Designing a minibinder against an Hpt domain from Candidatus Kryptonium thompsoni

A phenylalanine ring sits among leucine, threonine and lysine side chains on a helix of the target, an Hpt domain-containing protein from Candidatus Kryptonium thompsoni. A helical minibinder of 90 residues is modelled against this surface. Nothing here has been measured: the structures and all effects on binding are computed.

Target sequence: MGDIPADEWKKLIKFFIDTAEEKVNQMKKALETKDLKVIQLYAHQLKGSGEAFGFQEITEISELIEQKCILDSCSDDELCKMIQKLSDTIEKFKSRYIN

Starting binder: QNYFFFFSRRLWRALLEAAGFSRRQQRVLRRIMREYREEYRERPVTEEQVREMREVALEYITILKDLEGEDFDKALERMEEELGLVLEEQ

Predicted starting complex, target first:
Amino acid sequence: MGDIPADEWKKLIKFFIDTAEEKVNQMKKALETKDLKVIQLYAHQLKGSGEAFGFQEITEISELIEQKCILDSCSDDELCKMIQKLSDTIEKFKSRYIN
Amino acid sequence: QNYFFFFSRRLWRALLEAAGFSRRQQRVLRRIMREYREEYRERPVTEEQVREMREVALEYITILKDLEGEDFDKALERMEEELGLVLEEQ
């Protein structure tokens, strides 16, 4: 799939990053009410889309978050730190690819 | 030699997952893309038409991701209508 022009590819990356930011914001909100199912759902989506768009770091963090939610195996503080790391990673890529 | 290709299967799936569509919505959107691939497999399309189809599709998945039920169905029909108009350009 290397035939998409660079300017169009930038639009697709922007779409991914914008929707990833929305998901992370929803994960932060869901943590306030301890809604692990919502956090799990968004982590699953970011794992899949991150891999396809080539953002392996986003995929790796999202996979860990998803696993912890499935197993209910970490504290709220640990989960908060992982979600914040995901947020910071997305912001890093936003400044690199959008600015 | 003619190519109808505005998103690969892999890229289309990635966009649908990024948008957060439900399993049902993804099934419908994948079916529509498959139908376009099959119908236009051998038909000539220009690079400009392919670019425009990608643009329409991206605009509509941005709209569709916030819709459900009948509203989703109506917006989907509009997307198909606009894609058809792009394919009719000379």
């Amino acid at each position: 799939m290397g035939d998409i022009p660079a300017d169009e590819w930038k639009k697709l990356i922007k779409f991914f990053i914008d929707t990833a930011e929305e998901k992370v914001n929803q994960m932060k909100k869901a943590l306030e009410t301890k809604d692990l199912k919502v956090i799990q759902l968004y982590a699953h989506q970011l794992k899949g889309s991150g891999e396809a768009f080539g953002f392996q770091e986003i995929t790796e963090i999202s996979e860990l978050i998803e696993q912890k939610c499935i197993l209910d195996s970490c504290s709220d503080d640990e989960l908060c730190k992982m979600i914040q790391k995901l947020s910071d990673t997305i912001e890093k890529f936003k400044s690199r690819y959008i600015n | 030699q003619n190519y109808f290709f505005f998103f690969s299967r892999r890229l289309w799936r990635a966009l649908l997952e990024a948008a957060g569509f439900s399993r049902r919505q993804q099934r419908v959107l994948r079916r529509i893309m498959r139908e376009y691939r099959e119908e236009y497999r051998e038909r000539p399309v220009t690079e400009e038409q392919v670019r425009e189809m990608r643009e329409v599709a991206l605009e509509y998945i941005t709209i569709l991701k916030d819709l459900e039920g009948e509203d989703f169905d109506k917006a989907l029909e509009r997307m198909e209508e606009e894609l058809g108009l792009v394919l009719e350009e000379q």

That ring is the target's Phe15. In the starting design, the binder's first helix lies across it and reaches the target's Phe53 and Lys23, while its third helix runs from the target's Glu8 to Glu22. Mutations always refer to the binder, and each mutant is made from and compared with the running best, initially the starting design.

1. What does F5L+E17D+A19R do? It is predicted to weaken binding greatly, and no reliable complex emerges. Beforehand, the binder's loop residue Phe5 only grazes the target's Met1. In the binder's first helix, Glu17 rests on the target's Gln45 and makes a backbone hydrogen bond to its Lys23, while Ala19 lies against target Phe15. A long, charged arginine may not fit the alanine's place, though any of the mutations could contribute.

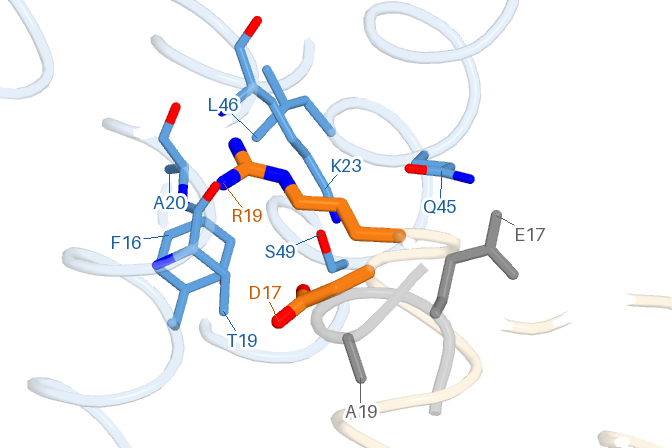
E17D and A19R laid onto the earlier pose near target Thr19, Lys23 and Gln45, with old side chains gray, new ones orange and target residues blue. These views use one predicted model apiece and draw its polar contacts as dashes; only those that persist from model to model count as bonds in the text.

2. How does E17D+L58Y+I61W fare? Predicted affinity falls sharply, with no dependable pose. In the running best, Leu58 of the binder's third helix covers the target's Lys11, Leu12 and Phe15, and binder Ile61 meets the same phenylalanine. Two large aromatics may crowd this patch, but the shortened acid at position 17 is also a suspect.

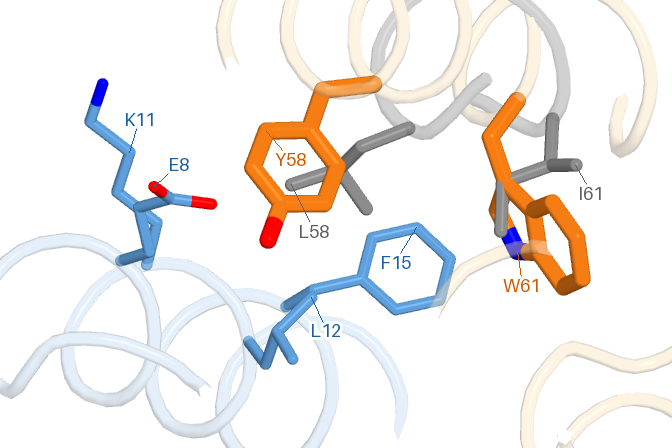
L58Y and I61W laid onto the earlier pose beside target Lys11, Leu12 and Phe15.

3. What follows from E17D+R51Y? This mutant is expected to be a much weaker binder. The binder's Asp17 keeps the backbone bond to target Lys23 but loses the packing on Gln45. In the third helix, where binder Arg51 hardly reaches the target's Glu8, tyrosine packs on it and hydrogen-bonds to target Lys11. Binder Glu55 gains a salt bridge to that lysine but also comes close to the like charge of Glu8. Lost packing and repulsion may outweigh the gains. E17D has now appeared in three poor mutants, though never alone.

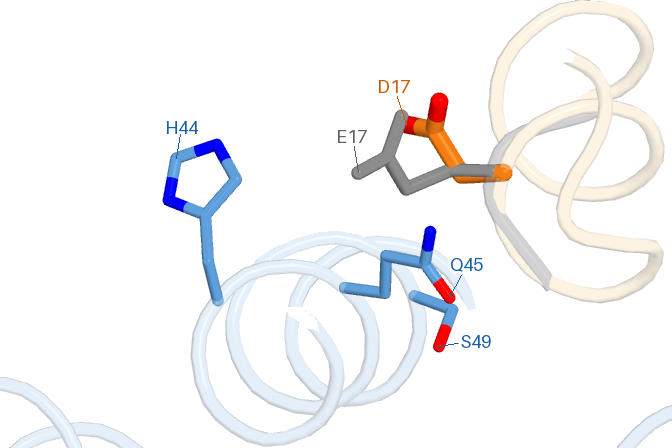
E17D beside target His44, Gln45 and Ser49.

4. Does E17L+L58F change the prediction? Yes, predicted affinity rises, and this becomes the running best. The binder's Leu17 packs on the target's Gly48 as well as Gln45, although the backbone bond to Lys23 drops away. Glycine leaves an open spot on a helix, which a nonpolar side chain can cover. Binder Phe58 meets target Lys11, Leu12 and Phe15 as leucine did, now with a broad ring. Elsewhere, binder Arg10 settles on target Ala52 and binder Thr62 on target Phe15, while binder Phe7 loses its packing on target Leu12. Better nonpolar coverage is a plausible cause, but the credit belongs to the pair.

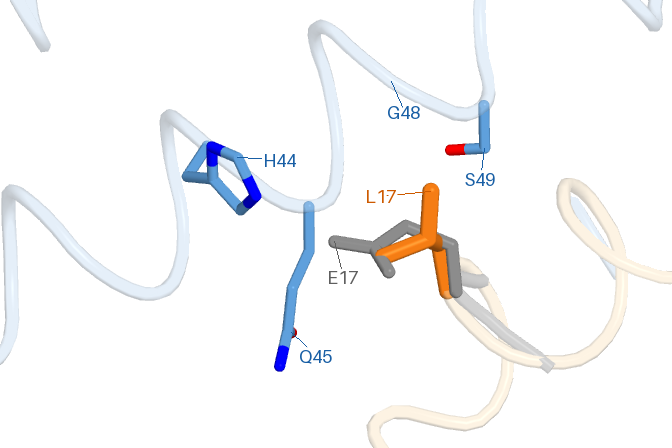
E17L beside target Gln45, Gly48 and Ser49.

5. What happens with L15W+A19Q+F58L? The mutant is expected to bind far more weakly and has no trustworthy pose. The binder's Leu15 had been lying against the target's Phe15 and Phe53, with binder Ala19 also on the first of those rings. Tryptophan and glutamine both need more room, so crowding seems likely. F58L restores a leucine that was compatible with the starting complex, making it a less likely cause of the lost pose.

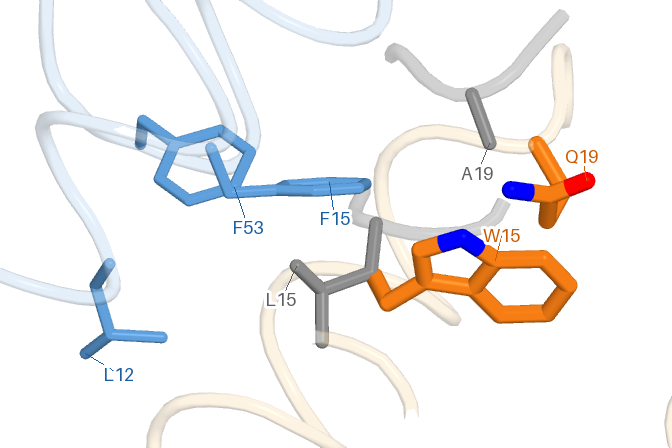
L15W and A19Q with target Leu12, Phe15 and Phe53.

6. And R10E+L15A+A18T? Predicted affinity drops steeply, and the placement of the binder becomes uncertain. All these positions lie in its first helix, where Arg10 had touched target Ala52 and Leu15 the target's two phenylalanines. Binder Ala18 had packed on target Phe15 while hydrogen-bonding through the backbone to Thr19 and Lys23. Shrinking the leucine could leave a cavity, and branched threonine could disturb the close approach beside it.

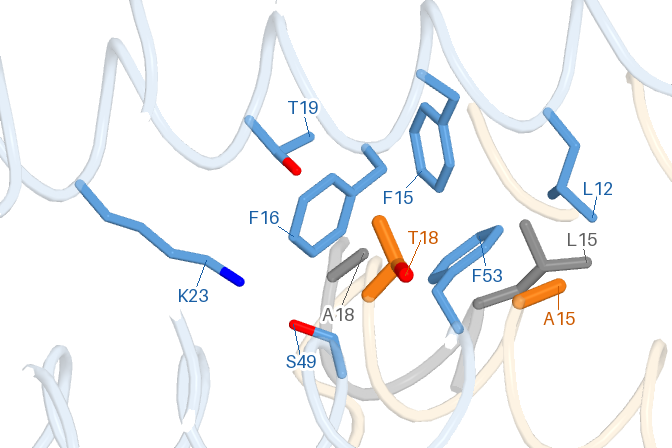
A18T and L15A among target Phe15, Thr19, Lys23 and Phe53.

7. What is the effect of F6P+S8P+A14G? It is predicted to strengthen binding, and the mutant takes over as the running best. In the binder's opening loop, position 6 has no lasting target contact before or after, while Pro8 gains packing on the target's Met1 that serine lacked. Binder Ala14 had pressed on target Ser49 and Phe53; glycine only brushes these and Ala52. Binder Leu17 regains the backbone bond to target Lys23. Prolines may stiffen the loop, and losing a methyl group may let the helix settle differently, but their shares cannot be separated.

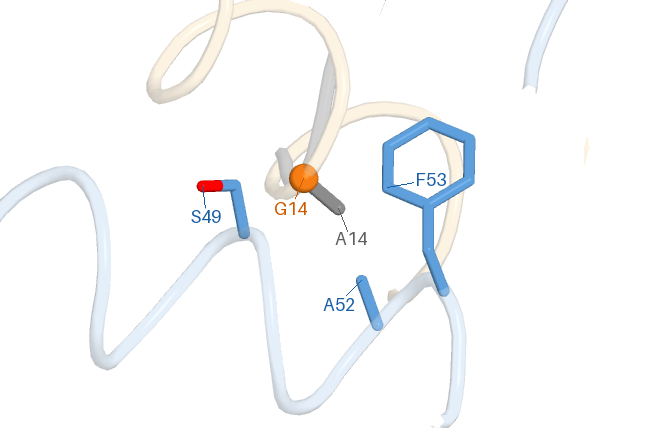
A14G facing target Ser49, Ala52 and Phe53.

8. How does F4D+P44K compare? Predicted affinity is essentially unchanged, so the running best stays. The binder's Phe4 only skims the target's Asp3, and aspartate there makes no steady contact. Binder position 44 has none as either proline or lysine. These loop positions seem to contribute little.

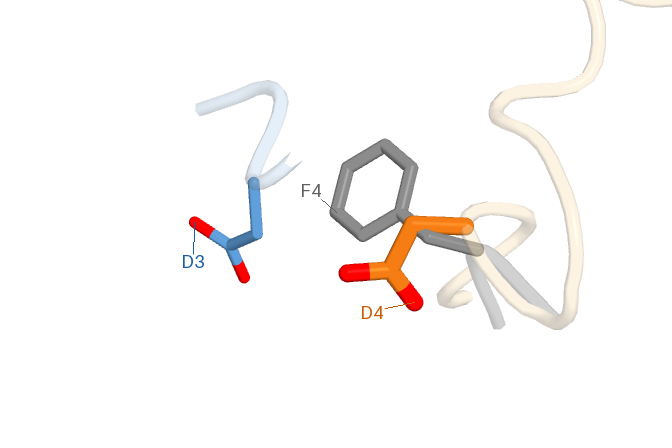
F4D near target Asp3.

9. What comes of G14A+L17R+K65Y? A large fall in affinity is predicted, with no credible complex. G14A restores an alanine that earlier complexes accommodated. L17R puts a positive charge on the binder where leucine covered target Gln45 and Gly48, near the target's own positive Lys23. K65Y replaces a third-helix lysine that packed on target Phe15 and formed a salt bridge with Glu22, a pairing tyrosine cannot make. Either charge change could be costly.

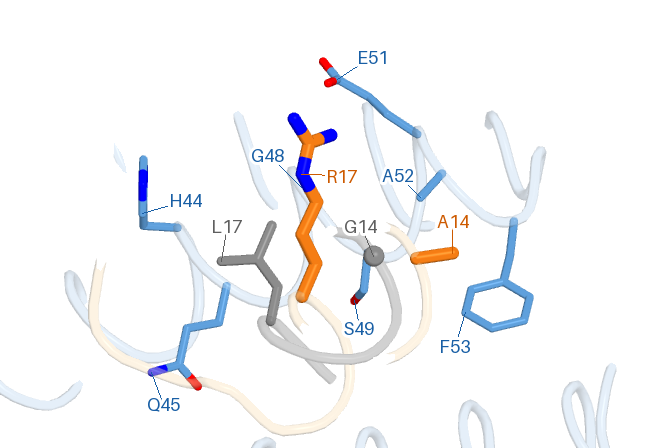
L17R and G14A near target Gln45, Gly48, Ser49 and Phe53.

10. Where does L11D+I61L lead? This is expected to be a far weaker binder, without a convincing pose. Leu11 of the binder's first helix had nestled against the target's Ile4, Trp9 and Phe53. Aspartate would have to give up water in that oily setting with no obvious charged partner. The swap at binder position 61, against target Phe15, is chemically milder, though its effect is not isolated.

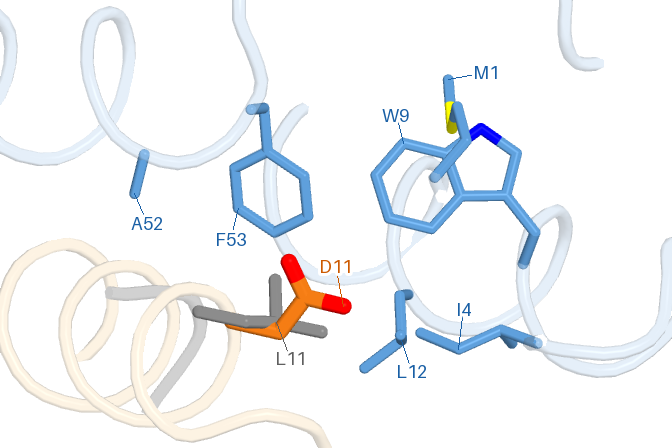
L11D among target Ile4, Trp9, Leu12 and Phe53.

11. What about L17I+F58I? It is predicted to weaken binding. The binder's Ile17 keeps target Gln45 and Gly48 and adds Ser49, but loses the backbone bond to Lys23. Binder Ile58 retains target Leu12 while letting go of Lys11 and Phe15. The binder's Ala18, Thr62 and Lys65 also lose their packing on target Phe15, although its Phe7 returns to target Leu12. Both isoleucines are hydrophobic, so shape, and the resulting poorer cover of the target's ring, is the likelier explanation.

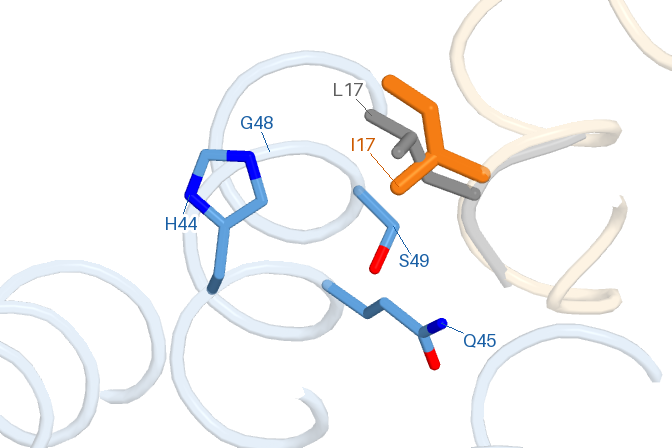
L17I beside target Gln45, Gly48 and Ser49.

12. How does L11D+A18L turn out? Predicted affinity falls a long way, and no pose can be trusted. Aspartate again replaces the binder leucine that met target Ile4, Trp9 and Phe53. At binder position 18, leucine adds bulk where alanine lay close to target Phe15, Thr19 and Lys23. The recurrence of L11D with a different partner adds to the case against it, and leaves the cost of A18L uncertain.

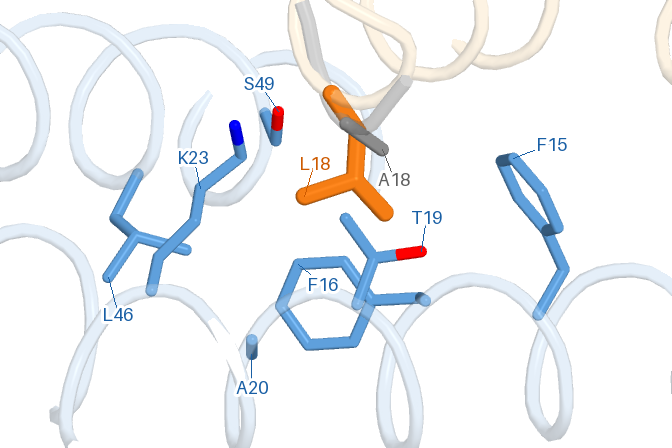
A18L among target Phe15, Phe16, Thr19 and Lys23.

13. What does R10E+A19G+K65R bring? Binding is predicted to stay about level, and the running best is kept. The binder's Arg10 by now only grazes target Met1 and Ala52, and glutamate still grazes Ala52. Binder Gly19 trades alanine's packing on target Phe15 for light contact with it and Lys23, while binder Ala18 gains target Phe16. Binder Arg65 preserves both the packing on the target's ring and the salt bridge to Glu22, as suits another long, positive side chain. This result also makes R10E a less likely cause of the loss in mutant 6.

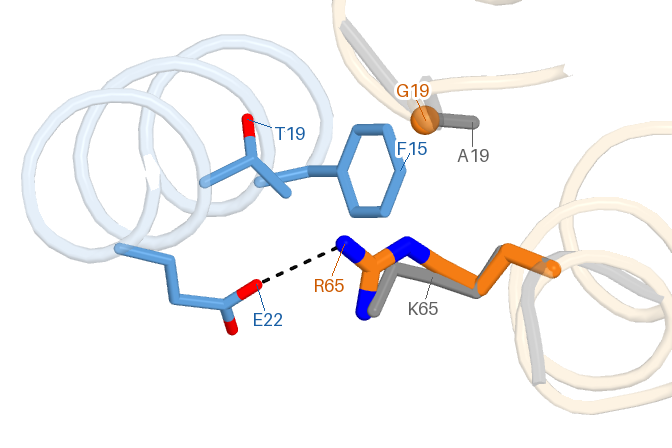
K65R and A19G with target Phe15, Thr19 and Glu22.

14. Does F4N+L15I make a difference? Predicted affinity hardly moves, and neither mutation is carried forward. The binder's Asn4 skims target Asp3 much as phenylalanine did. Binder Ile15 holds the target's Leu12 and Phe53 but no longer packs on its Phe15. An aliphatic side chain of the same size apparently fills enough of this space.

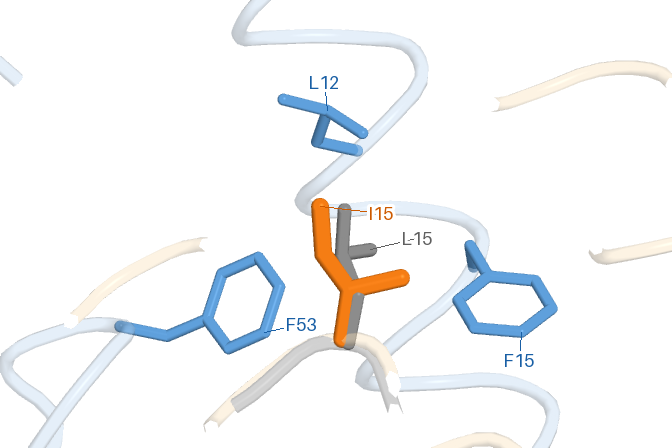
L15I with target Leu12, Phe15 and Phe53.

15. What results from F7H+L15D+I61A? The mutations are predicted to weaken binding severely, leaving no well-defined complex. The binder's loop residue Phe7 had only light contact with target Ile4 and Leu12. The other mutations look more disruptive: aspartate brings charge into the nonpolar cluster of target Leu12, Phe15 and Phe53, and alanine removes most of the binder side chain that met the ring from position 61.

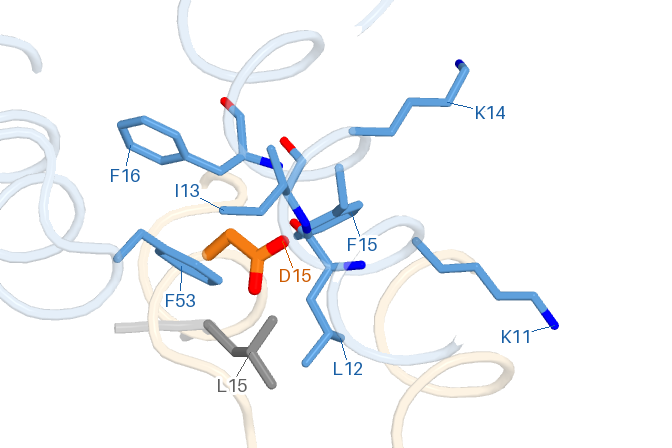
L15D laid onto the earlier pose near target Leu12, Phe15 and Phe53.

16. How is binding affected by L15F+R51K? This mutant is expected to be a weaker binder. The binder's new phenylalanine touches target Leu12 and Phe15 but loses Phe53, and binder Ile61 comes off the target's Phe15. Binder Lys51 is as marginal to target Glu8 as arginine was, while binder Glu55 draws near that like charge. A rigid ring may fit less well than leucine, and repulsion may add to the cost.

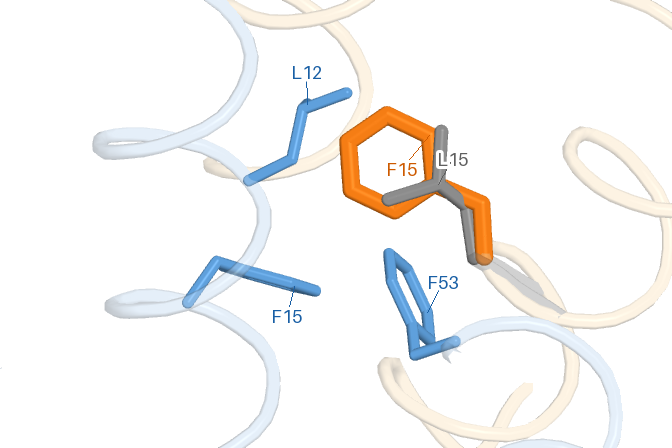
L15F with target Leu12, Phe15 and Phe53.

17. What is the outcome of T62V+E88A? No real change in affinity is predicted, and the running best stands. Valine at binder position 62 packs on target Phe15 just as the similarly shaped threonine does, suggesting that the hydroxyl matters little. Position 88, in the binder's fourth helix, makes no lasting target contact either way.

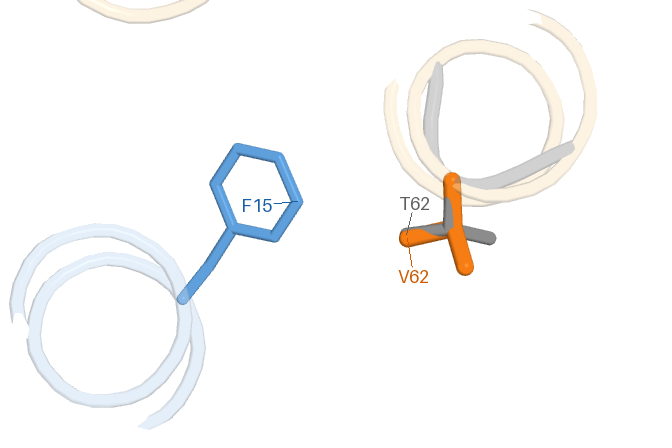
T62V against target Phe15.

18. What does L17M+A18S+I61R yield? It is expected to be a much weaker binder, with no reliable pose. Flexible methionine replaces the binder leucine on target Gln45 and Gly48. Serine and arginine introduce a hydroxyl and a charge where the binder's Ala18 and Ile61 had offered target Phe15 nonpolar surfaces. Polarity around that ring is a plausible cause, but the methionine cannot be cleared.

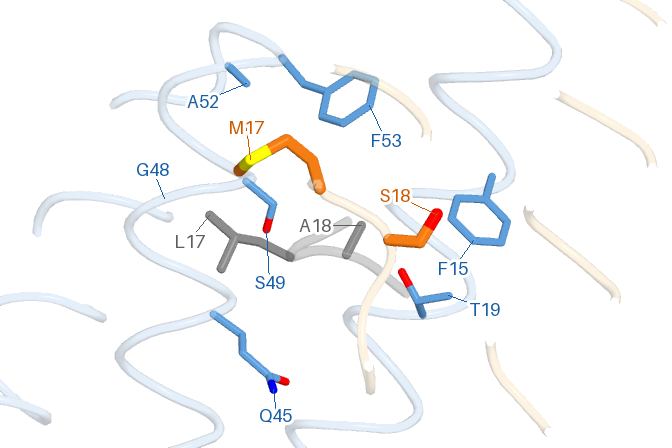
A18S and L17M laid onto the earlier pose near target Phe15, Thr19, Gln45 and Gly48.

The best design overall is mutant 7, which carries F6P+S8P+A14G+E17L+L58F relative to the start. It is expected to be a much stronger binder than the starting design, and its interface is modelled with confidence.

Final binder: QNYFFPFPRRLWRGLLLAAGFSRRQQRVLRRIMREYREEYRERPVTEEQVREMREVAFEYITILKDLEGEDFDKALERMEEELGLVLEEQ

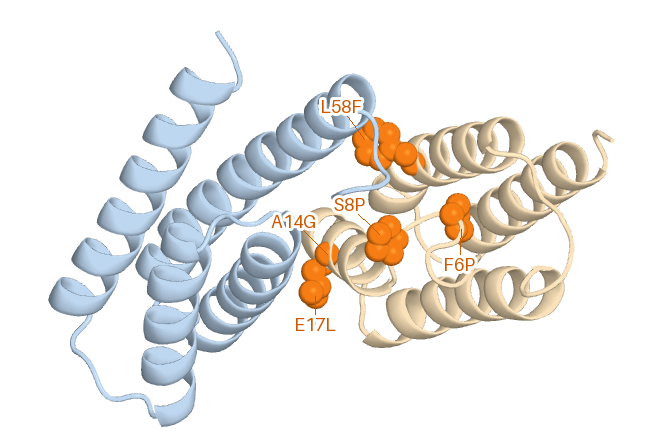
The whole final complex, with the target pale blue, the binder pale orange and side chains that differ from the start as orange spheres.

The predictions favor a binder that surrounds the target's Phe15 with closely fitted, mostly nonpolar groups from two helices. On the binder's first helix, that means leucine at 11 against target Ile4, Trp9 and Phe53, leucine or isoleucine at 15, alanine at 18, and alanine or glycine at 19. Leucine at 17 covers target Gln45 and Gly48, with backbone bonds from this end of the helix to target Thr19 and Lys23. Glycine at 14 and prolines at 6 and 8 are favored as a group.

On the binder's third helix, the preferred residues are phenylalanine at 58, isoleucine at 61 and threonine or valine at 62. Salt bridges flank this patch, from lysine or arginine at binder position 65 to target Glu22, and from binder Arg54, which is never varied, to target Glu8. Binder positions 4, 44 and 88 appear permissive.

The predictions disfavor charge at binder positions 11 and 15, an aromatic ring or a small residue at 15, aspartate or arginine at 17, anything larger than alanine at 18 or 19, and replacing Ile61. Because every mutant combines mutations, these are inferences from patterns across the mutants.